# An antibody Fv against a fungal cupin protein

The starting design is an antibody Fv modelled against the (S)-ureidoglycine aminohydrolase cupin domain-containing protein of Phlebopus sp. FC_14.

Target sequence: MPCHVKKAQSLFPTLTPVIHTFAIQELLGHAEKENPATFGIFTIDGGNPTSYNKLPFHGFVVVTEGQGFVEDLDKPGQSTTMEVGDILHVHPGTSFRWGSTTKCKGFYVHLKALGDPVFVNGLY

Starting design: VH: EVQLVESGGNLVQPGGSLRLSCEVSGFTLKNFPMSWVRQAPGQGLEWLSIIKRDGKTHYAESVKDRFTISRPDSKNTLYLQMNSLRAEDTGTYFCARYELTSKEMKVVWGQGTTVTVSS VL: DIQMTQSPSSLSASVGDRVTITCQASQDVVQFLNWYQQKPGKAPKLLIYGFDFLATGVSSKFSGSGSGTHFTLTISSLQPEDIATYYCQQIYYKTLSFGGGTKVEIK

Here is the predicted structure of the unmutated complex.
């Protein structure tokens, strides 16, 4: 299939909980050895932030609604607000924390094989 | 009130079969991930199996191909079918319900049912 | 299956002591680590989820820390009601492995 469009807007209410306020769903991607990529959508409700220790790939995020924040845990006290249209790049090896005081949603790209577990849990 | 009640534990010979039931009340079973966990006498907890909300199942290697978790839609009961039973399957078997929300995580356990595999 | 190694397997401490229990995962489980308390003849009780978040209704004397493959549970001041066996469980992978347990007793 040369082009594949995934209609994502109606999927935001059905995302898989990861932990606390953070939920995601992988939508598109491939597991080819060269240039693997996974595209998905996320939501963050207001409340407890989520942390990840030493991300094993490049991650990219675009906020499409609301606002959030991100903190590099190797540079404590440096929290950055993410607003609609802002782009976040998280490098491999980064430990970071993210959340929202109200609500945030958008999409992400992880440079990893589709289906490799990262922001999932064994329950959902 | 959320409750889980296990039943069906019994004395059985090696090579035999047994089906455990976990009757639930206070919630709709298929809306939550459900798991079976066992504990041999004097030993630690051993996770055995999970059935997720979408119906996907996973098993510990020690019971794969011998045990089957299920939740028929017509019943509000979780099952564990245990075949080819061995002495090391002796223990207390618990069902557990996991719940993760934006505010908290909860795990609800039954009180267990005892299986003894002995000749 | 992911191996979860707890240490020590047992310990004795005095009332009021600070107690630390460790859990090592054979693969990175990120932050998806639960701690449970189990008293004899009872079902386990969730204490900590997501490595450091206190479950509802659980005393703040329990706390969790760590990341990746190495996690700790701390009891800030051990009391007689804390005599139990403590288990870690990873919930990141599809096989939800438990550690072998740590039996805690009072001297």
């Amino acid at each position: 299939m040369p082009c594949h469009v995934k209609k994502a807007q109606s999927l935001f209410p059905t995302l898989t909980p990861v932990i606390h306020t953070f939920a995601i769903q992988e939508l598109l991607g491939h597991a080819e050895k060269e240039n693997p990529a996974t595209f998905g959508i996320f939501t963050i409700d207001g409340g407890n932030p989520t942390s990840y220790n030493k991300l094993p790939f490049h991650g990219f995020v675009v906020v499409t609604e609301g606002q959030g924040f991100v903190e590099d845990l190797d540079k404590p006290g440096q929290s950055t607000t993410m607003e609609v249209g802002d782009i976040l790049h998280v490098h491999p090896g980064t430990s970071f924390r993210w959340g929202s005081t109200t609500k945030c949603k958008g999409f992400y790209v992880h440079l990893k094989a589709l289906g490799d577990p990262v922001f999932v849990n064994g329950l959902y | 009130e959320v409750q889980l009640v296990e039943s069906g534990g019994n004395l059985v010979q090696p090579g035999g079969s047994l089906r455990l039931s976990c009757e639930v009340s206070g919630f709709t079973l298929k809306n939550f991930p459900m798991s079976w966990v066992r504990q041999a006498p004097g030993q630690g907890l051993e996770w055995l199996s999970i059935i997720k909300r979408d119906g996907k199942t996973h098993y510990a290697e020690s019971v794969k191909d011998r045990f089957t978790i299920s939740r028929p839609d017509s019943k509000n009961t979780l099952y564990l079918q245990m075949n080819s039973l061995r002495a090391e399957d002796t223990g207390t078997y618990f069902c557990a319900r996991y719940e993760l929300t934006s505010k908290e995580m909860k795990v609800v356990w039954g009180q267990g049912t005892t299986v003894t595999v002995s000749s | 299956d992911i191996q979860m190694t707890q240490s020590p397997s047992s310990l004795s401490a005095s009332v009021g002591d600070r107690v630390t229990i460790t859990c090592q995962a054979s693969q990175d489980v990120v932050q998806f680590l639960n701690w449970y308390q189990q008293k004899p003849g009872k079902a386990p009780k969730l204490l900590i989820y997501g490595f450091d978040f206190l479950a509802t209704g659980v005393s703040s004397k329990f706390s969790g820390s760590g990341s990746g493959t190495h996690f700790t549970l701390t009891i800030s001041s051990l009391q007689p009601e804390d005599i139990a066996t403590y288990y870690c469980q990873q919930i990141y992978y599809k096989t939800l492995s438990f550690g072998g347990g740590t039996k805690v007793e009072i001297k």

Numbering runs sequentially along each chain and follows no antibody scheme. Every structure here, and every gain, loss or neutral effect, is computed rather than measured.

The Fv gathers around the target's C-terminal loop. Heavy-chain P33, I50, K52, R53, Y98 and L100 surround target L123 and Y124, while light-chain I91 and Y92 form backbone hydrogen bonds with target G122. CDR-L1 reaches the target strands carrying V18, I19, S51 and Y52.

## CDR-L1 and the target strands

Problem: What does light-chain V30W, in CDR-L1, do?

Solution: The modelled interface improves, and this mutant becomes the current lead. Valine touches only target Y52. Tryptophan also lies against target V18, T50 and F119 and hydrogen-bonds to the S51 backbone. Its broad ring probably helps by bridging the strands and the C-terminal loop while offering an NH donor.

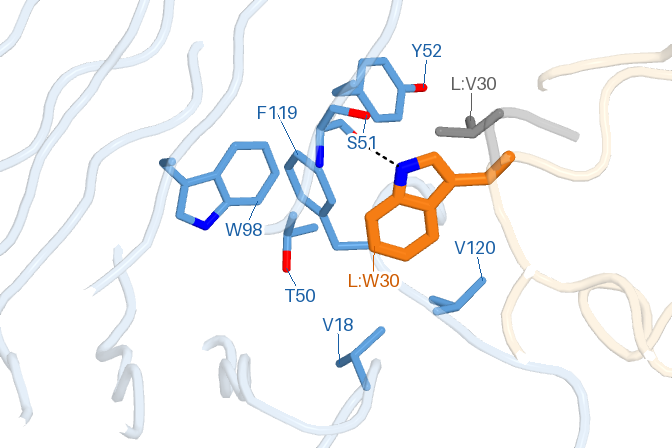
Light-chain V30W, with the old side chain gray, the new one orange, and target residues including V18, S51, Y52 and F119 blue. Throughout, dashed lines are the polar contacts of just the one model drawn; a bond that most other predictions lack is treated as absent in the text.

Problem: How does light-chain Q31I fare with light-chain Y92V, in CDR-L3?

Solution: The pair is predicted to be neutral and is not kept. Isoleucine still touches target I19 but cannot make glutamine's hydrogen bonds to S51. Valine gives up target V118 and V120 while preserving the backbone bond to G122. New contacts from light-chain Y49 to target I19 and H20 may compensate.

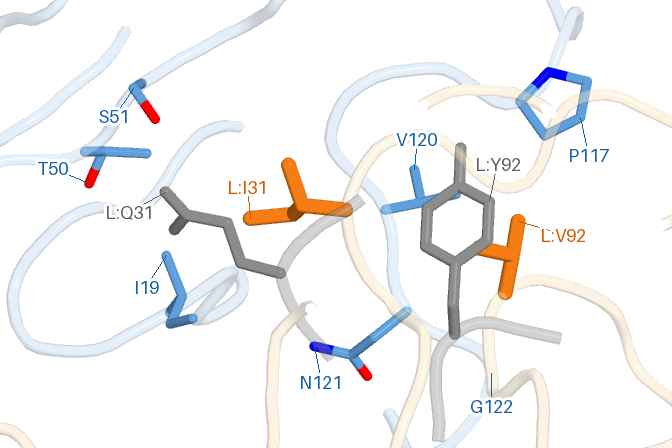
Light-chain Q31I and Y92V with target I19, S51, V120 and G122.

## The C-terminal loop and its surroundings

Problem: What follows from heavy-chain P33W, in CDR-H1, plus light-chain Y93T?

Solution: The mutant is strongly disfavored by the calculation and cannot be placed reliably on the target. In the current lead, the proline rests against target L123 and Y124, while the tyrosine only grazes G122. Tryptophan may be too bulky for the proline's place, though the changes are not tested separately.

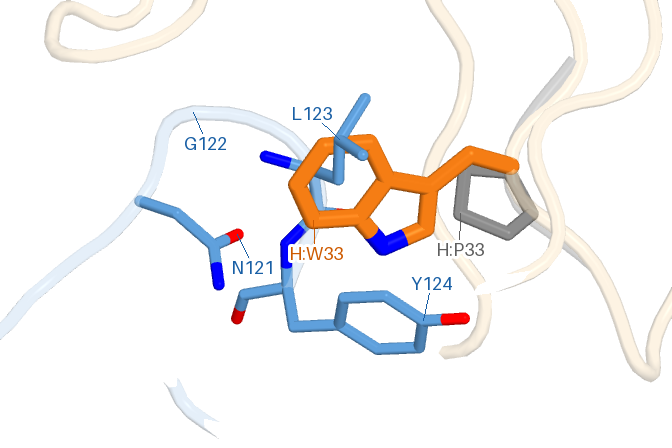
Heavy-chain P33W, laid onto the earlier design's pose, with target N121, G122, L123 and Y124.

Problem: How does CDR-L3 respond to light-chain K94R and L96Y?

Solution: The combination is predicted to be severely damaging, and no dependable pose emerges. Beforehand, the leucine sits against target G122, which the lysine hardly reaches. A larger, rigid tyrosine could crowd this close approach to the target backbone, but arginine may share the blame.

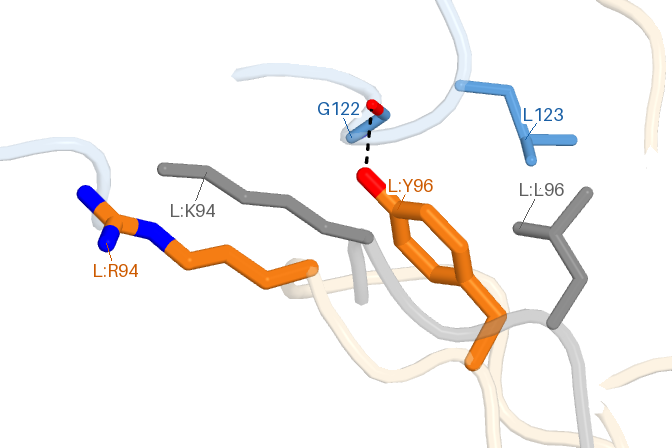
Light-chain K94R and L96Y with target G122 and L123.

Problem: What happens when heavy-chain T101Y, in CDR-H3, accompanies light-chain W30Y?

Solution: This mutant underperforms badly in silico, and its placement is uncertain. The threonine only skims target P17 and H20, whereas the tryptophan bridges target V18, Y52 and F119. Tyrosine might bridge less well, or fit poorly in CDR-H3, or both.

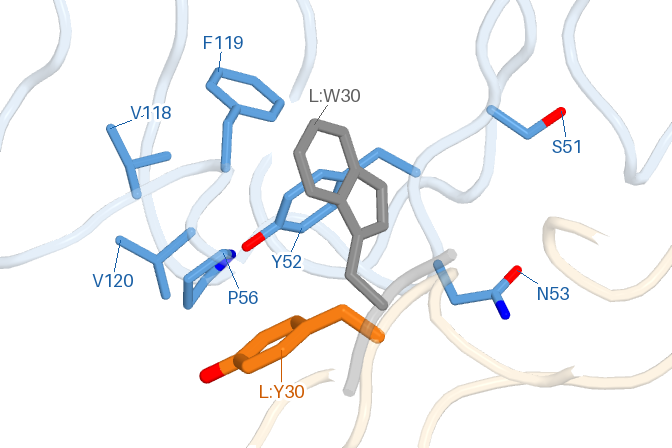
Light-chain W30Y with target S51, Y52, V118 and F119.

Problem: What is the effect of light-chain W30F with light-chain Y92S?

Solution: The modelled interface deteriorates. Phenylalanine keeps target Y52 and finds P117 and V118, but loses V18, T50, F119 and the S51 hydrogen bond. Serine retains only the backbone bond to target G122. Both side chains shrink, so poorer coverage of the target is a plausible cause.

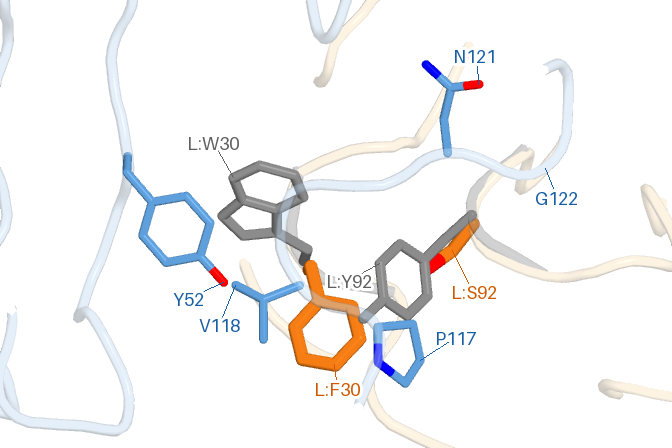
Light-chain W30F and Y92S, with the old binder laid onto the new pose, beside target Y52, P117, V118 and G122.

Problem: How do heavy-chain R53Y, in CDR-H2, and heavy-chain Y98I, in CDR-H3, fare together?

Solution: They are predicted to be highly deleterious, leaving no trustworthy model of the complex. In the current lead, the arginine hydrogen-bonds to target T16 and leans on Y124, and the tyrosine touches L123. The changes may disturb the pocket around the target's tail, although either could be responsible.

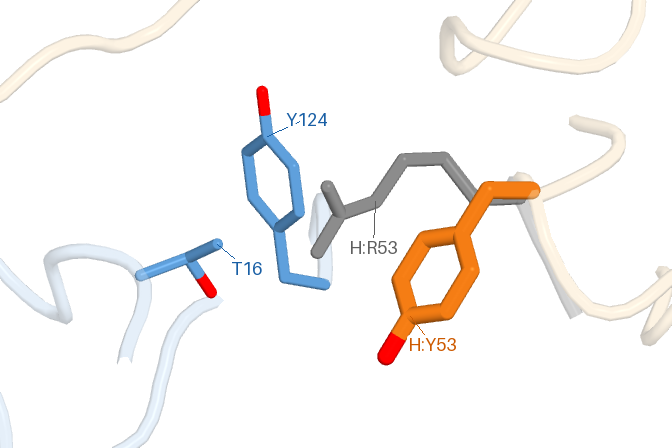
Heavy-chain R53Y, laid onto the earlier design's pose, with target T16 and Y124.

Problem: What comes of heavy-chain I50F, in CDR-H2, with light-chain K94G?

Solution: The calculation disfavors the pair. Phenylalanine adds target G122 to isoleucine's contact with L123, but heavy-chain K52 loses target L123, and light-chain W30 trades target V18 and T50 for P56 and V118. Glycine, like lysine, scarcely meets target G122. The ring may displace the tail, or glycine may loosen CDR-L3.

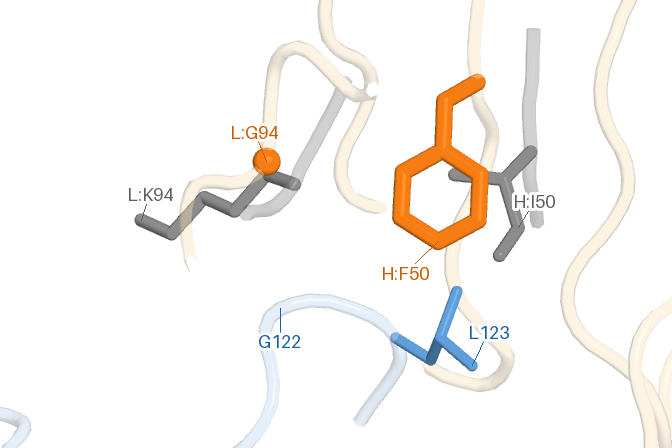
Heavy-chain I50F and light-chain K94G with target G122 and L123.

## The strands and adjoining loops

Problem: What does light-chain W30F do alone?

Solution: It underperforms the current lead in silico. Of tryptophan's target partners, phenylalanine retains only Y52, and its ring cannot donate a hydrogen bond. This isolated change suggests that aromatic character is not enough, and that the indole's size, its NH or both matter.

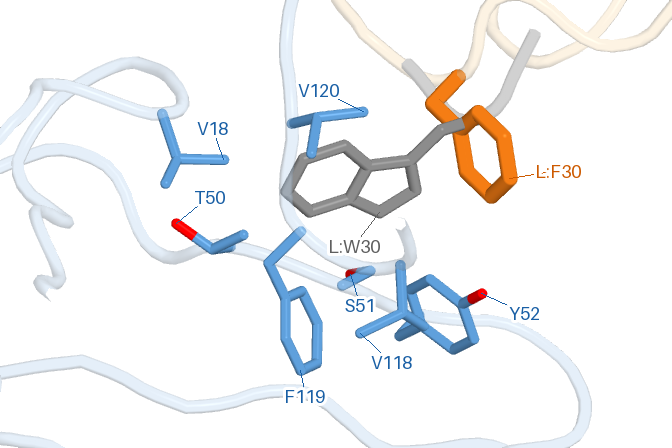
Light-chain W30F with target V18, T50, S51, Y52 and F119.

Problem: How does heavy-chain T101M, in CDR-H3, compare with the current lead?

Solution: It is predicted to be deleterious. Threonine brushes target P17 and H20, and methionine finds no lasting partner. So small a difference in contacts does not explain the result.

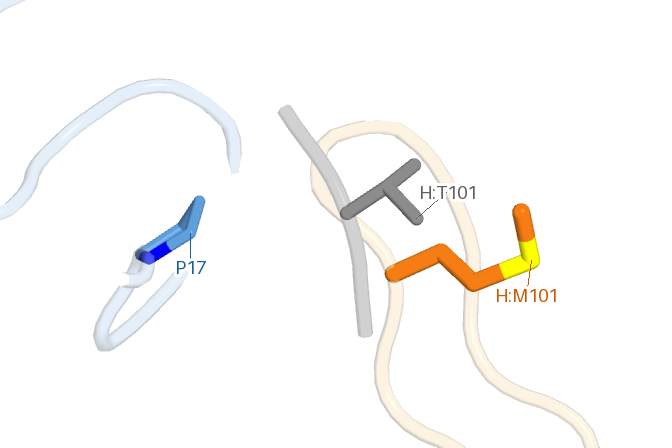
Heavy-chain T101M with target P17.

Problem: Light-chain F53Y adds a hydroxyl in CDR-L2. What is the result?

Solution: The change is predicted to be tolerated, without benefit, and is not kept. The ring still lies against target H20 and N48 and gains a hydrogen bond to the P49 backbone. That bond may merely repay the cost of taking the hydroxyl out of water.

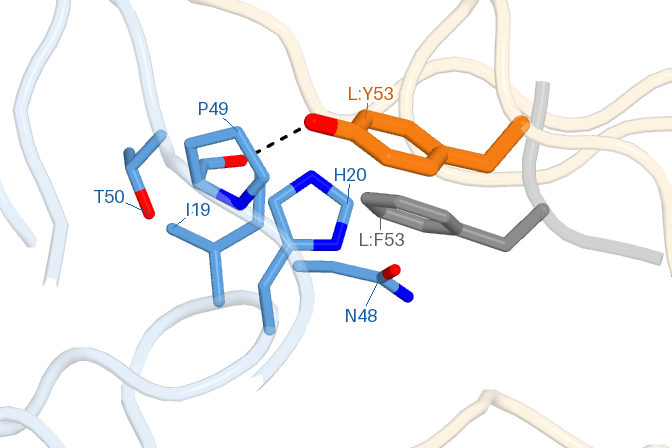
Light-chain F53Y with target H20, N48 and P49.

Problem: What if heavy-chain S102R, in CDR-H3, joins the reversion light-chain W30V?

Solution: The mutant is disfavored by the calculation. Arginine replaces serine's hydrogen bond to target D45 with a salt bridge and also bonds to T43. Valine, however, makes no persistent contact, and light-chain Q31 loses a hydrogen bond to target S51. Losing tryptophan probably outweighs anything arginine offers.

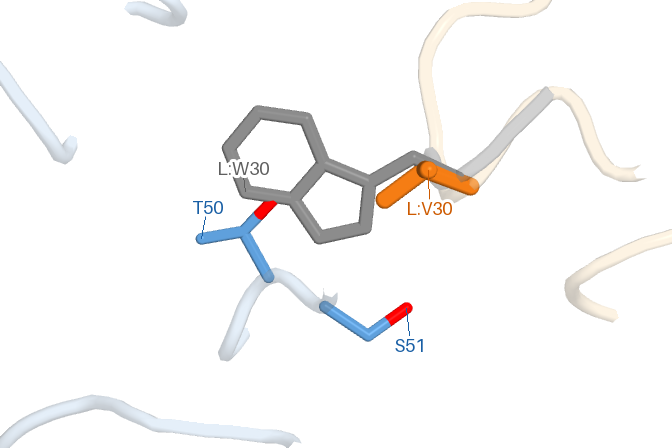
Light-chain W30V, with the old binder laid onto the new pose, beside target T50 and S51.

## Around target Y124

Problem: Heavy-chain R53K keeps the positive charge in CDR-H2. How does it fare?

Solution: The predicted effect is neutral, so the current lead stands. Lysine keeps neither arginine's hydrogen bond to target T16 nor its contact with Y124. These contacts appear dispensable, so their loss alone is unlikely to explain the earlier heavy-chain R53Y and Y98I result.

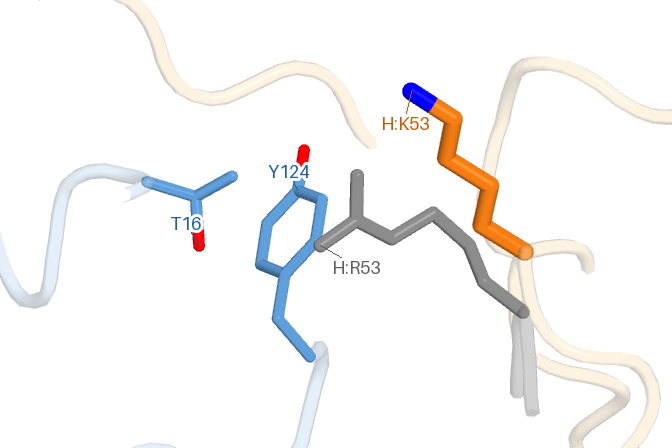
Heavy-chain R53K with target T16 and Y124.

Problem: What do heavy-chain L100M, in CDR-H3, and light-chain Y92H do together?

Solution: They are predicted to be beneficial, and both enter the current lead. Methionine keeps target I19, H20 and Y124 but loses P17 and a backbone hydrogen bond to Y124. Histidine preserves the bond to target G122, touches P117 as well as V120, and bonds to the V120 backbone in place of V118's.

Nearby, heavy-chain S102 and K103 gain backbone hydrogen bonds to target N48, though S102 leaves target D45 and light-chain W30 leaves target V18 and T50. A resettled CDR-H3 or a better-fitting histidine could explain the gain, but neither change is isolated.

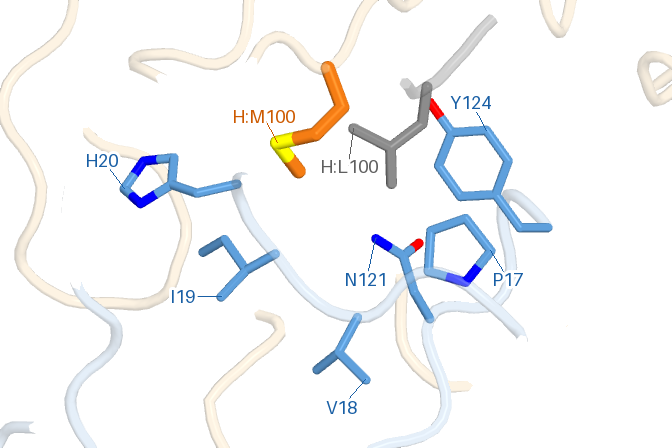
Heavy-chain L100M with target P17, I19, H20 and Y124.

## The whole interface

The best design carries light-chain V30W, light-chain Y92H and heavy-chain L100M. It far outperforms the starting design in silico, though its interface is predicted with only moderate confidence.

Final design: VH: EVQLVESGGNLVQPGGSLRLSCEVSGFTLKNFPMSWVRQAPGQGLEWLSIIKRDGKTHYAESVKDRFTISRPDSKNTLYLQMNSLRAEDTGTYFCARYEMTSKEMKVVWGQGTTVTVSS VL: DIQMTQSPSSLSASVGDRVTITCQASQDVWQFLNWYQQKPGKAPKLLIYGFDFLATGVSSKFSGSGSGTHFTLTISSLQPEDIATYYCQQIHYKTLSFGGGTKVEIK

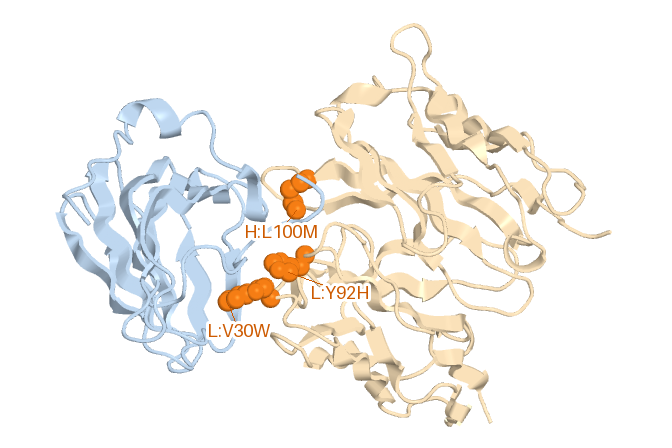
The final complex, with the target pale blue, the binder pale orange and the side chains that differ from the start as orange spheres.

The predictions most clearly favor tryptophan at light-chain 30, where it finally lies among target Y52, P56, F57, V118 and F119 and bonds to the P117 backbone. Valine and phenylalanine do less well there. Flexible, nonpolar methionine at heavy-chain 100 and hydrogen-bonding histidine at light-chain 92 are favored as a pair.

At the target's tail, the predictions favor keeping the CDR-L3 backbone bonds to target G122 and the existing pocket: compact heavy-chain P33, aliphatic heavy-chain I50 and light-chain L96, and aromatic heavy-chain Y98. They argue against adding aromatic bulk there, although that evidence comes entirely from double mutants, and against methionine at heavy-chain 101. Position 53 of either chain accepts a conservative change without predicted gain.